Mutating a minibinder against 8-oxo-dGTP diphosphatase

Our target is 8-oxo-dGTP diphosphatase from Gammaproteobacteria, an enzyme that breaks down an oxidized nucleotide before it can enter DNA. The site we are looking at is an exposed strand edge, flanked by aromatic side chains, a few charges and a glycine-containing loop.

Here is the target: MPNTAPEPGYIAVAAAVIVDGTGRCLLSYRHSGQHQGDCWEFPGGKLEPGESAEQALRRELHEELGITAEIGPLLHQQQHRYSDKSVQLFFFQVERWRGEPTGREGQPLSWQHVAALKPEQFPAANRELVAQLQRAERSPSAARD

And here is our starting binder, 63 residues long: MSREERRREVIRAMRRAQRRNPPNPGLEVIFSFEPSVLSPEVFARARELYPNAKVRLVPRPPR

Structure prediction before any mutation:
């Protein structure tokens, strides 16, 4: 997916689907003081000026989780309009990293089985991705890791 | 803030996360807290709040 430049008027965000090879992905807890708070979400953050989505994600995963991640393929991108801003999200697969994931900003983390995720419990911008991941779990031809 | 007050905040943080996404079988939850609040009391409370999940309490490095 070559186009990771944000659309005008959108805040670009990169996020990771971090997988451990047993059907689990890593989620980070968004507390109530953040936009769309009090939910588990895929780790990531906003791009800074001059960053590609991959560069931003590598930086955010180091800052938030303390890992040096190999950024894999772009799995999904999504535009979402909120009442006060518009966001463009780029979701990358991450299956290799150095270090032990920890909540360096104090946020809880959880390893949760993809099959057990409930799309309605995620922010609206994440729901199509969650559904896509769960479909891939049911289809052996989509499981490449 | 006293060490005891910080420990109470840690316990509340674990409770909030538990309430929002109750653990399912096989769930693993990782909390990163200042080393000064990682005590037998906090570990015991974590086991009470997450009886059906693997819970890890790890020290958070200083900022």
């Amino acid at each position: 997916m070559p186009n990771t430049a944000p659309e005008p008027g959108y805040i670009a965000v990169a996020a990771a689907v971090i997988v451990d090879g047993t059907g689990r992905c890593l989620l980070s807890y968004r507390h109530s003081g953040q936009h769309q708070g009090d939910c588990w979400e895929f780790p990531g953050g906003k791009l800074e000026p001059g960053e590609s989505a991959e560069q931003a994600l590598r930086r955010e995963l180091h800052e938030e989780l303390g890992i040096t991640a190999e950024i894999g393929p772009l799995l999904h991108q999504q535009q979402h309009r909120y009442s006060d801003k518009s966001v463009q999200l780029f979701f990358f697969q991450v299956e290799r990293w150095r270090g032990e994931p920890t909540g360096r900003e104090g946020q809880p983390l959880s390893w949760q089985h993809v099959a057990a995720l409930k799309p309605e419990q995620f922010p609206a911008a994440n729901r199509e991705l969650v559904a896509q991941l769960q479909r891939a779990e049911r289809s052996p031809s989509a499981a490449r890791d | 803030m006293s060490r005891e007050e910080r420990r109470r905040e840690v316990i509340r943080a674990m409770r909030r996360a538990q309430r929002r996404n109750p653990p399912n079988p096989g769930l693993e939850v990782i909390f990163s807290f200042e080393p000064s609040v990682l005590s037998p009391e906090v570990f015991a409370r974590a086991r009470e709040l997450y009886p059906n999940a693997k819970v890890r309490l790890v020290p958070r490095p200083p900022r």

Every structure and binding outcome I describe is computed, not measured. Each design adds mutations to the best binder so far, which I call the incumbent.

Design 1. We begin with p.Asn21His and p.Ser32Asp. The binder's loop residue Asn21 rests against target Trp40, while Ser32, on its first strand, hydrogen-bonds to the backbone of target Gly103. With these mutations, the binder is predicted to bind far less strongly. The model cannot place it reliably, so we have no contacts to explain why.

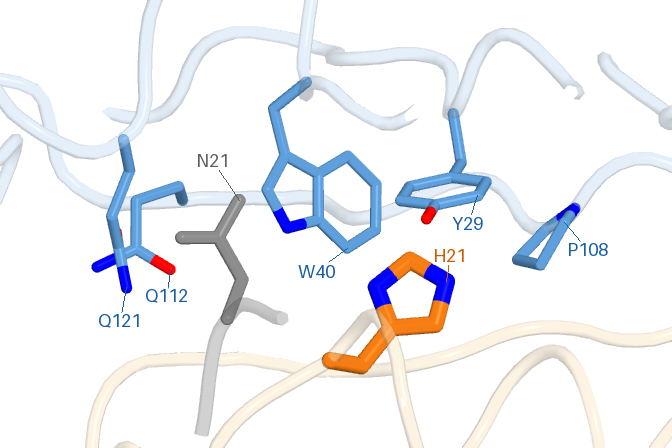
Here is p.Asn21His near target Tyr29, Trp40 and Gln112, with the old side chain gray, the new one orange and target residues blue. These views use one predicted model apiece and draw its polar contacts as dashes; a bond that most other predictions lack is treated as absent in the text.

Design 2. Now p.Asn21His comes with p.Ala13Leu. Asn21 touches target Trp40; Ala13, on the first helix, has no steady partner. In the prediction, this binder far outperforms the incumbent and replaces it. Leu13 reaches target Tyr29 and Pro108, while His21 keeps Trp40, adds Gln112 and hydrogen-bonds to Ser110. Both larger side chains may contribute, and suspicion for the previous loss shifts toward Asp32.

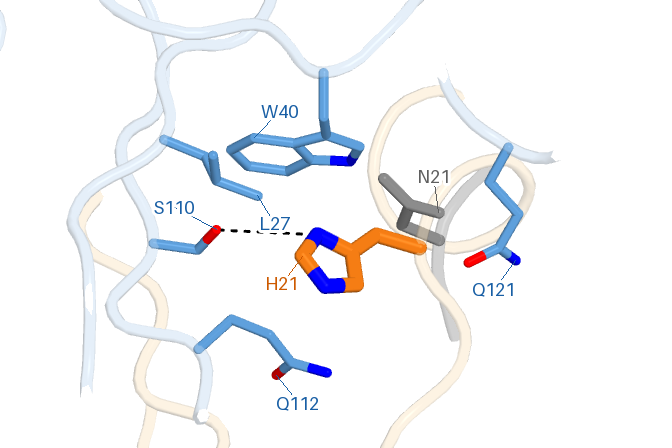
We see p.Asn21His beside target Trp40, Ser110 and Gln112.

Design 3. Take p.Leu27Phe and p.Ser32Leu. The binder's loop residue Leu27 lies against target Gln112, and Ser32 bonds to target Gly103. My expectation from the model is that the pair greatly weakens binding. Phe27 adds contact with target Ala116, but Leu32 loses the hydrogen bond and only grazes Gly103. Leucine may be too bulky beside that loop.

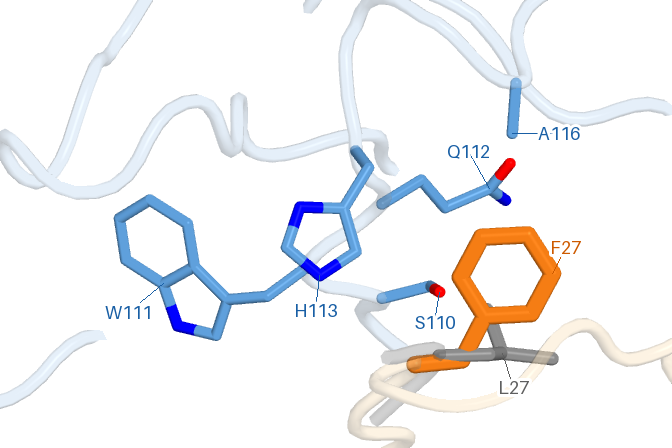
This is p.Leu27Phe with target Gln112 and Ala116.

Design 4. Next come p.Arg20Phe and p.Ser32Ala. Arg20, on the helix, touches target Tyr29 and bonds to the Asp38 backbone; Ser32 bonds to target Gly103. Per the model, recognition probably stays about the same, and we keep the incumbent. Phe20 retains both neighbors, and Ala32 brushes the target loop. Both hydrogen bonds go, so perhaps neither is essential, though the mutations could offset each other.

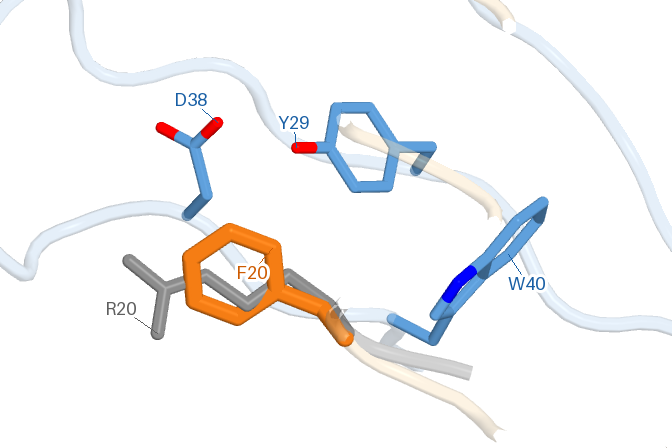
Target Tyr29, Asp38 and Trp40 appear around p.Arg20Phe.

Design 5. Consider p.Ala17Ile and p.Arg60Val. Ala17, on the helix, touches target Tyr29 and Trp40; Arg60, in the tail, touches target Gly106. Predicted affinity improves, and this becomes the incumbent. Ile17 covers target Tyr29 and Pro108, displacing Leu13, while Val60 hardly makes contact. Binder Arg16 and His21 also gain contacts with target Asp38. Isoleucine plausibly fills that hydrophobic patch better, but I cannot separate the two mutations.

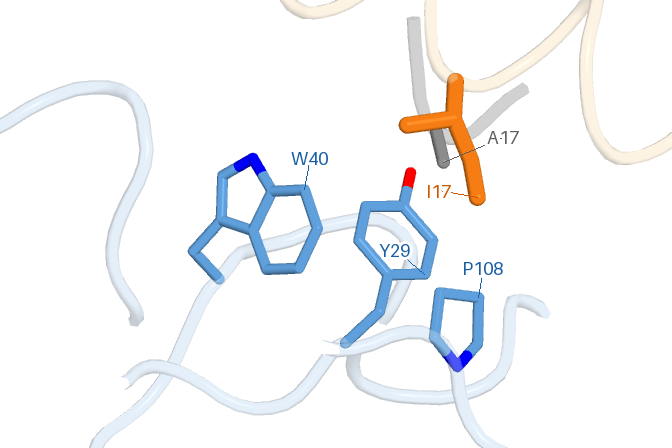
We see p.Ala17Ile beside target Tyr29, Trp40 and Pro108.

Design 6. Here we have p.Leu27Met and p.Phe31Val. Leu27 meets target Gln112, and Phe31, on the first strand, leans on target Pro108. So mutated, the binder is expected to bind much less strongly. Met27 adds target Trp40, but Val31 has no lasting contact. Aromatic rings stack well on proline, and valine is probably too short to substitute.

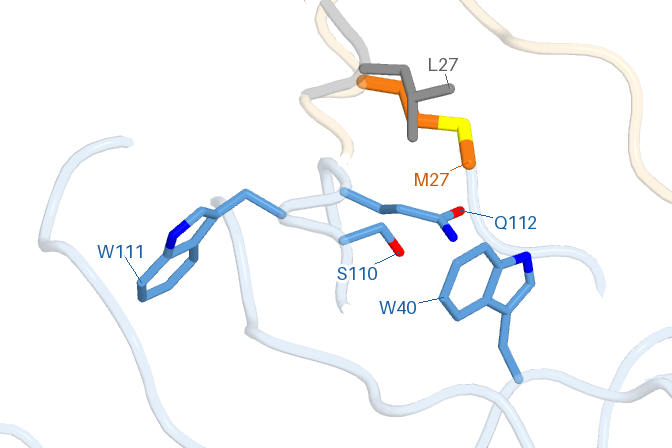
This is p.Leu27Met with target Trp40 and Gln112.

Design 7. Now p.Glu28Asp and p.Arg56His. Glu28, on the first strand, forms a salt bridge with target Arg24 and pairs with the Trp111 backbone. Arg56, on the second, bridges to target Glu100. As modelled, this binder falls far below the incumbent. Asp28 keeps both partners, whereas His56 has none. Shorter, mostly neutral histidine likely costs a useful charge pair.

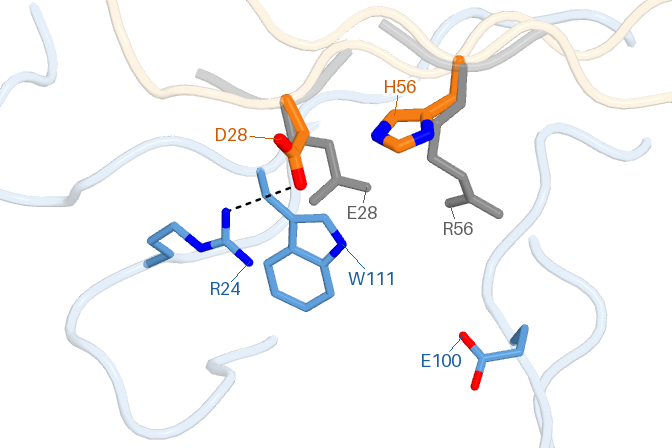
Target Arg24, Glu100 and Trp111 accompany p.Glu28Asp and p.Arg56His.

Design 8. Turn to p.Gly26Ser and p.Arg63Tyr. The loop residue Gly26 skims target Arg24, Trp111 and His113, while the binder's terminal Arg63 has no steady partner. I read the prediction as essentially unchanged binding, so the incumbent stays. Ser26 settles against target His113, binder Asn24 loses target Ala116, and Tyr63 remains free. The small gain and loss may cancel.

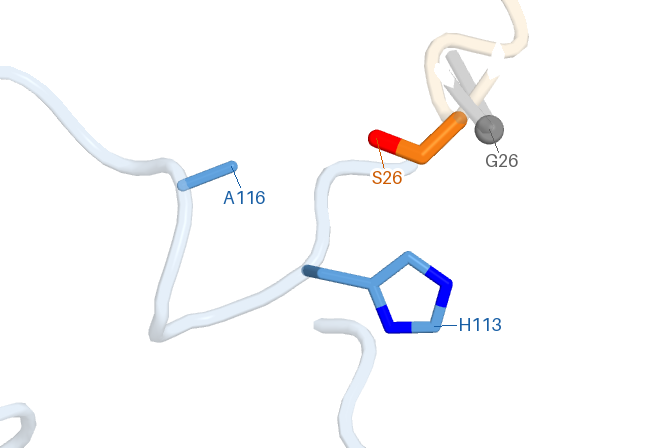
We see p.Gly26Ser near target His113 and Ala116.

Design 9. Next are p.Arg16Glu and p.Ser32Gln. Arg16, on the helix, forms a salt bridge with target Asp38; Ser32 bonds to target Gly103. Per the model, the pair probably impairs recognition severely. Gln32 keeps the hydrogen bond, but Glu16 disengages. Putting an acid near Asp38 is a likely cost, and glutamine's bulk could be another.

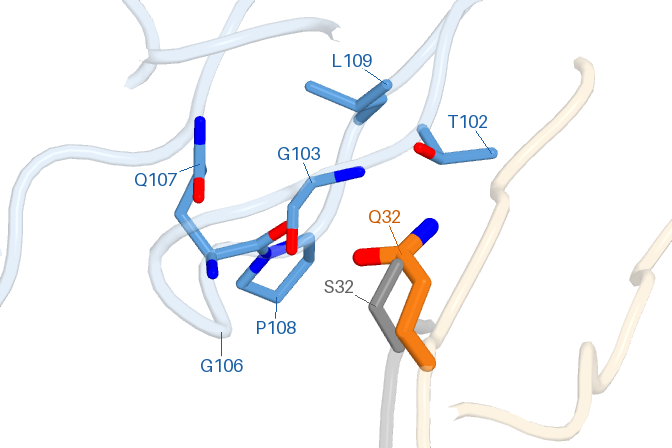
This is p.Ser32Gln beside target Thr102, Gly103 and Gly106.

Design 10. Take p.Ile17Leu and p.His21Asn. Ile17 covers target Tyr29 and Pro108. His21 nestles among target Tyr29, Trp40 and Gln121, hydrogen-bonding to Gln121 and the Asp38 backbone. Computed affinity is greatly diminished versus the incumbent. Leu17 holds its patch and adds target Trp40, but Asn21 keeps only Trp40. I infer that the histidine ring links neighbors that asparagine cannot.

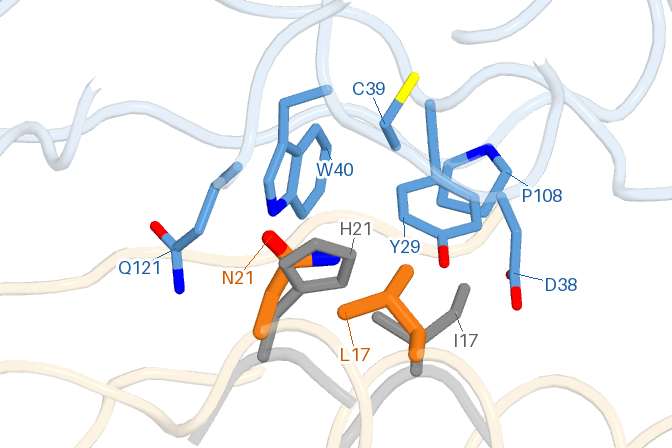
Target Tyr29, Trp40, Pro108 and Gln121 appear with p.Ile17Leu and p.His21Asn.

Design 11. Consider p.Leu27Arg and p.Ser32Asp, where the old residues touch target Gln112 and Gly103, respectively. If we make these mutations, predicted binding is far weaker. Both new residues hydrogen-bond to those same partners, yet elsewhere packing shifts, loosening at target Trp111, Ala116 and Gln121. Aspartate may sit poorly against the loop, though the contacts do not settle it.

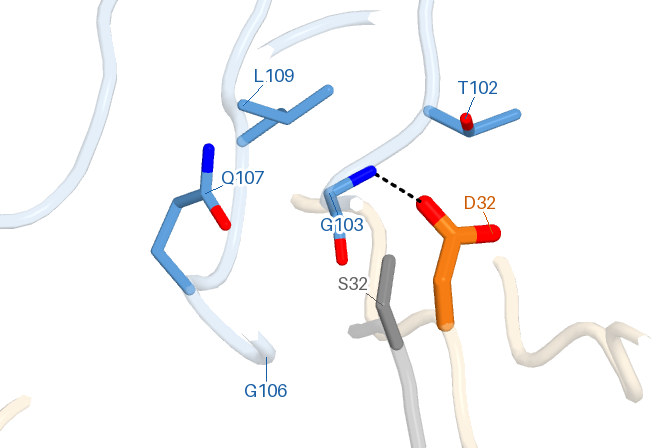
We see p.Ser32Asp beside target Thr102 and Gly103.

Design 12. Now p.Asn24His and p.Gly26Val, in one binder loop. Asn24 hydrogen-bonds to the backbone of target Ala116, and Gly26 skims the surface around target His113. On computed binding, this design underperforms the incumbent. Val26 gains firmer contact with His113, while His24 comes away. Asparagine's compact amide may suit that spot, or the loop may need glycine's flexibility.

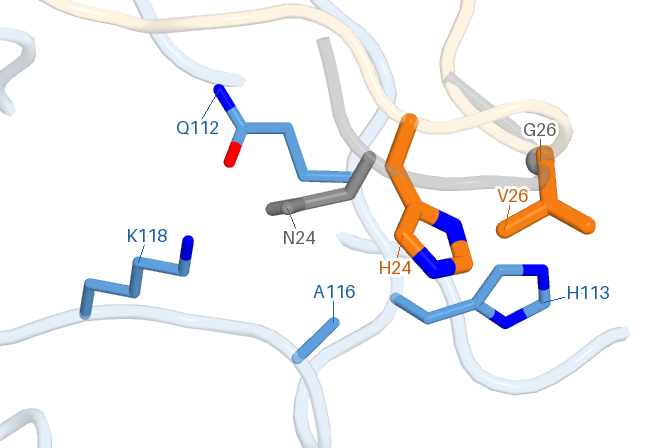
Target Gln112, His113 and Ala116 accompany p.Asn24His and p.Gly26Val.

Design 13. Here are p.Arg16Val and p.Ile30Met. Arg16 pairs with target Asp38; Ile30, on the first strand, meets target Leu109 through packing and a backbone hydrogen bond. Going by the model, I expect much weaker binding. Met30 preserves those contacts and adds target Thr102, but Val16 loses the salt bridge. Again, the missing positive charge is my suspect.

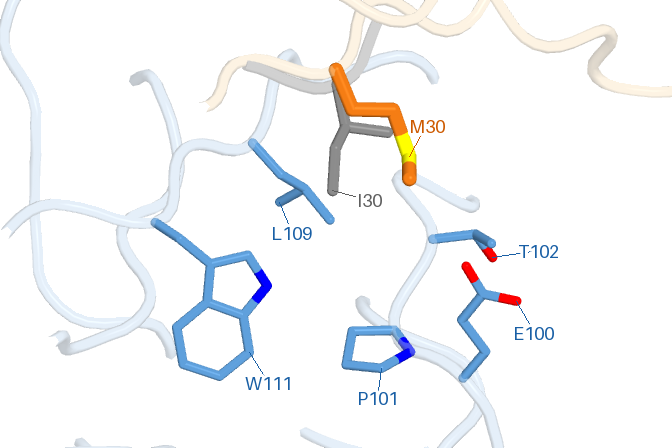
This is p.Ile30Met with target Thr102 and Leu109.

Design 14. Turn to p.Pro25Asn and p.Ile30Trp. The loop residue Pro25 grazes target His113, and Ile30 pairs with target Leu109. The model says recognition probably suffers greatly. Trp30 adds target Glu100, Pro101 and Trp111, but Asn25 is unengaged, and packing against target Asp38 and Ala116 loosens. The large ring may shift the binder, or losing proline may slacken its loop.

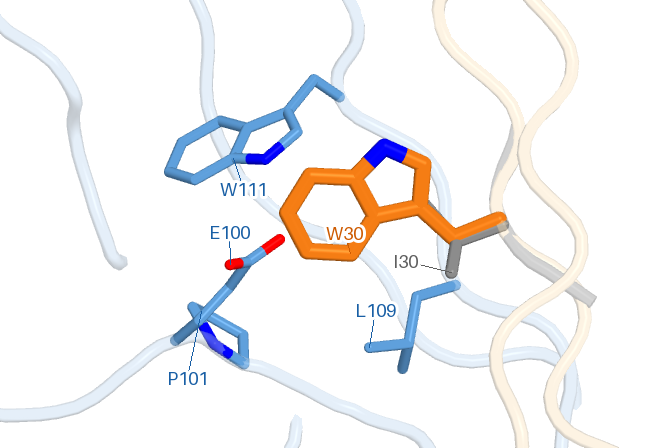
We see p.Ile30Trp among target Glu100, Pro101, Leu109 and Trp111.

Design 15. Next come p.Ile17Tyr and p.His21Asn. Ile17 lies on target Tyr29 and Pro108, while His21 links target Tyr29, Asp38, Trp40 and Gln121. Predicted affinity drops far below the incumbent's. Tyr17 keeps both partners, but Asn21 again holds only Trp40. Losing histidine is the likely cost shared with design 10, although neither design isolates it.

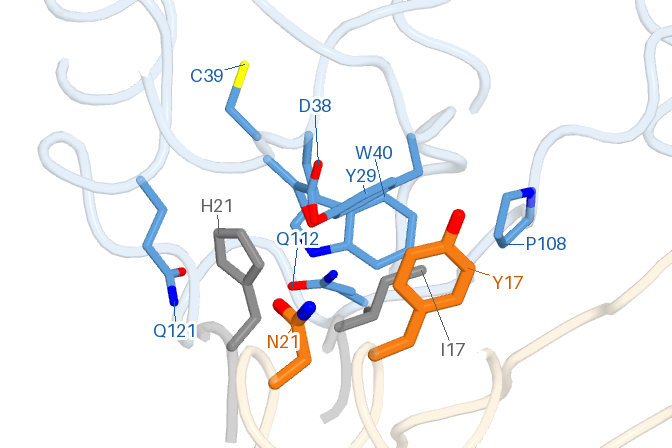
Target Tyr29, Asp38, Trp40 and Pro108 appear with p.Ile17Tyr and p.His21Asn.

Design 16. Consider p.Val10Ala and p.Val29Leu. Val10, on the helix, has no steady partner; Val29, on the first strand, just brushes target Trp40, Leu109 and Ser110. With these mutations, the binder is predicted to bind more strongly, and it becomes the incumbent. Ala10 stays off the interface, while Leu29 rests against target Trp40. Leucine's extra reach toward that ring is a plausible reason, though alanine could also favor the helix.

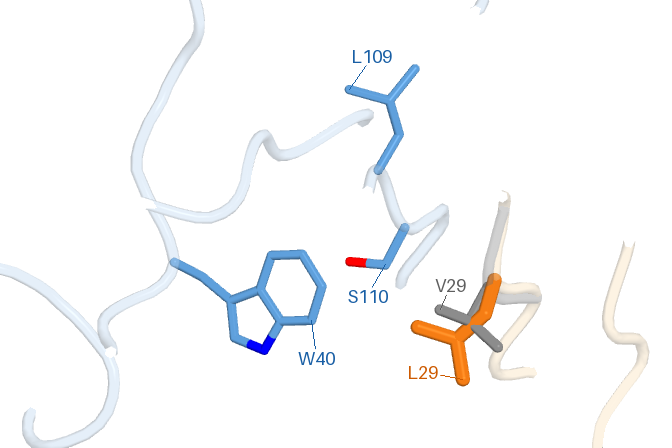
This is p.Val29Leu beside target Trp40, Leu109 and Ser110.

That makes design 16 our best, with predicted binding far stronger than at the start. It carries p.Val10Ala, p.Ala13Leu, p.Ala17Ile, p.Asn21His, p.Val29Leu and p.Arg60Val.

Here is its sequence: MSREERRREAIRLMRRIQRRHPPNPGLELIFSFEPSVLSPEVFARARELYPNAKVRLVPVPPR

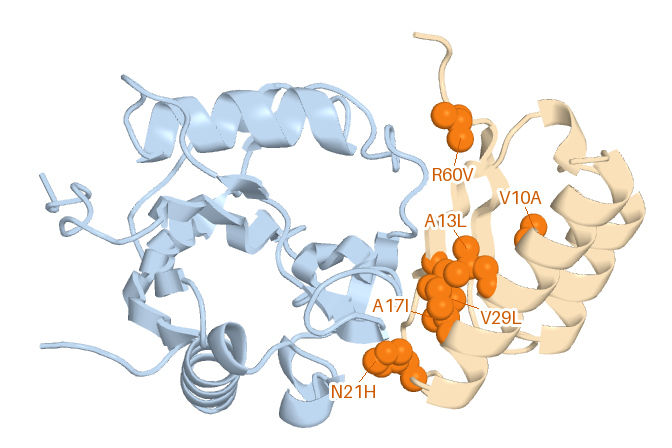
The whole final complex shows the target in pale blue, the binder in pale orange and side chains changed from the start as orange spheres.

So what does this target want? The predictions favor a binder strand paired through Glu28 and Ile30 with target Trp111 and Leu109. Around it they favor hydrophobic cover: Ile17 on target Tyr29 and Pro108, Leu29 on target Trp40, and aromatic Phe31 on target Pro108. They also favor His21, which both packs and hydrogen-bonds, Asn24 beside target Ala116, and complementary charges, with binder Arg16, Glu28 and Arg56 facing target Asp38, Arg24 and Glu100, respectively.

Because the mutations come in pairs, my cautions are inferences. The predictions favor keeping binder position 32 small and uncharged, and they argue against removing the arginines at 16 and 56, returning 21 to asparagine, shrinking 31, or enlarging 30 merely to add contacts.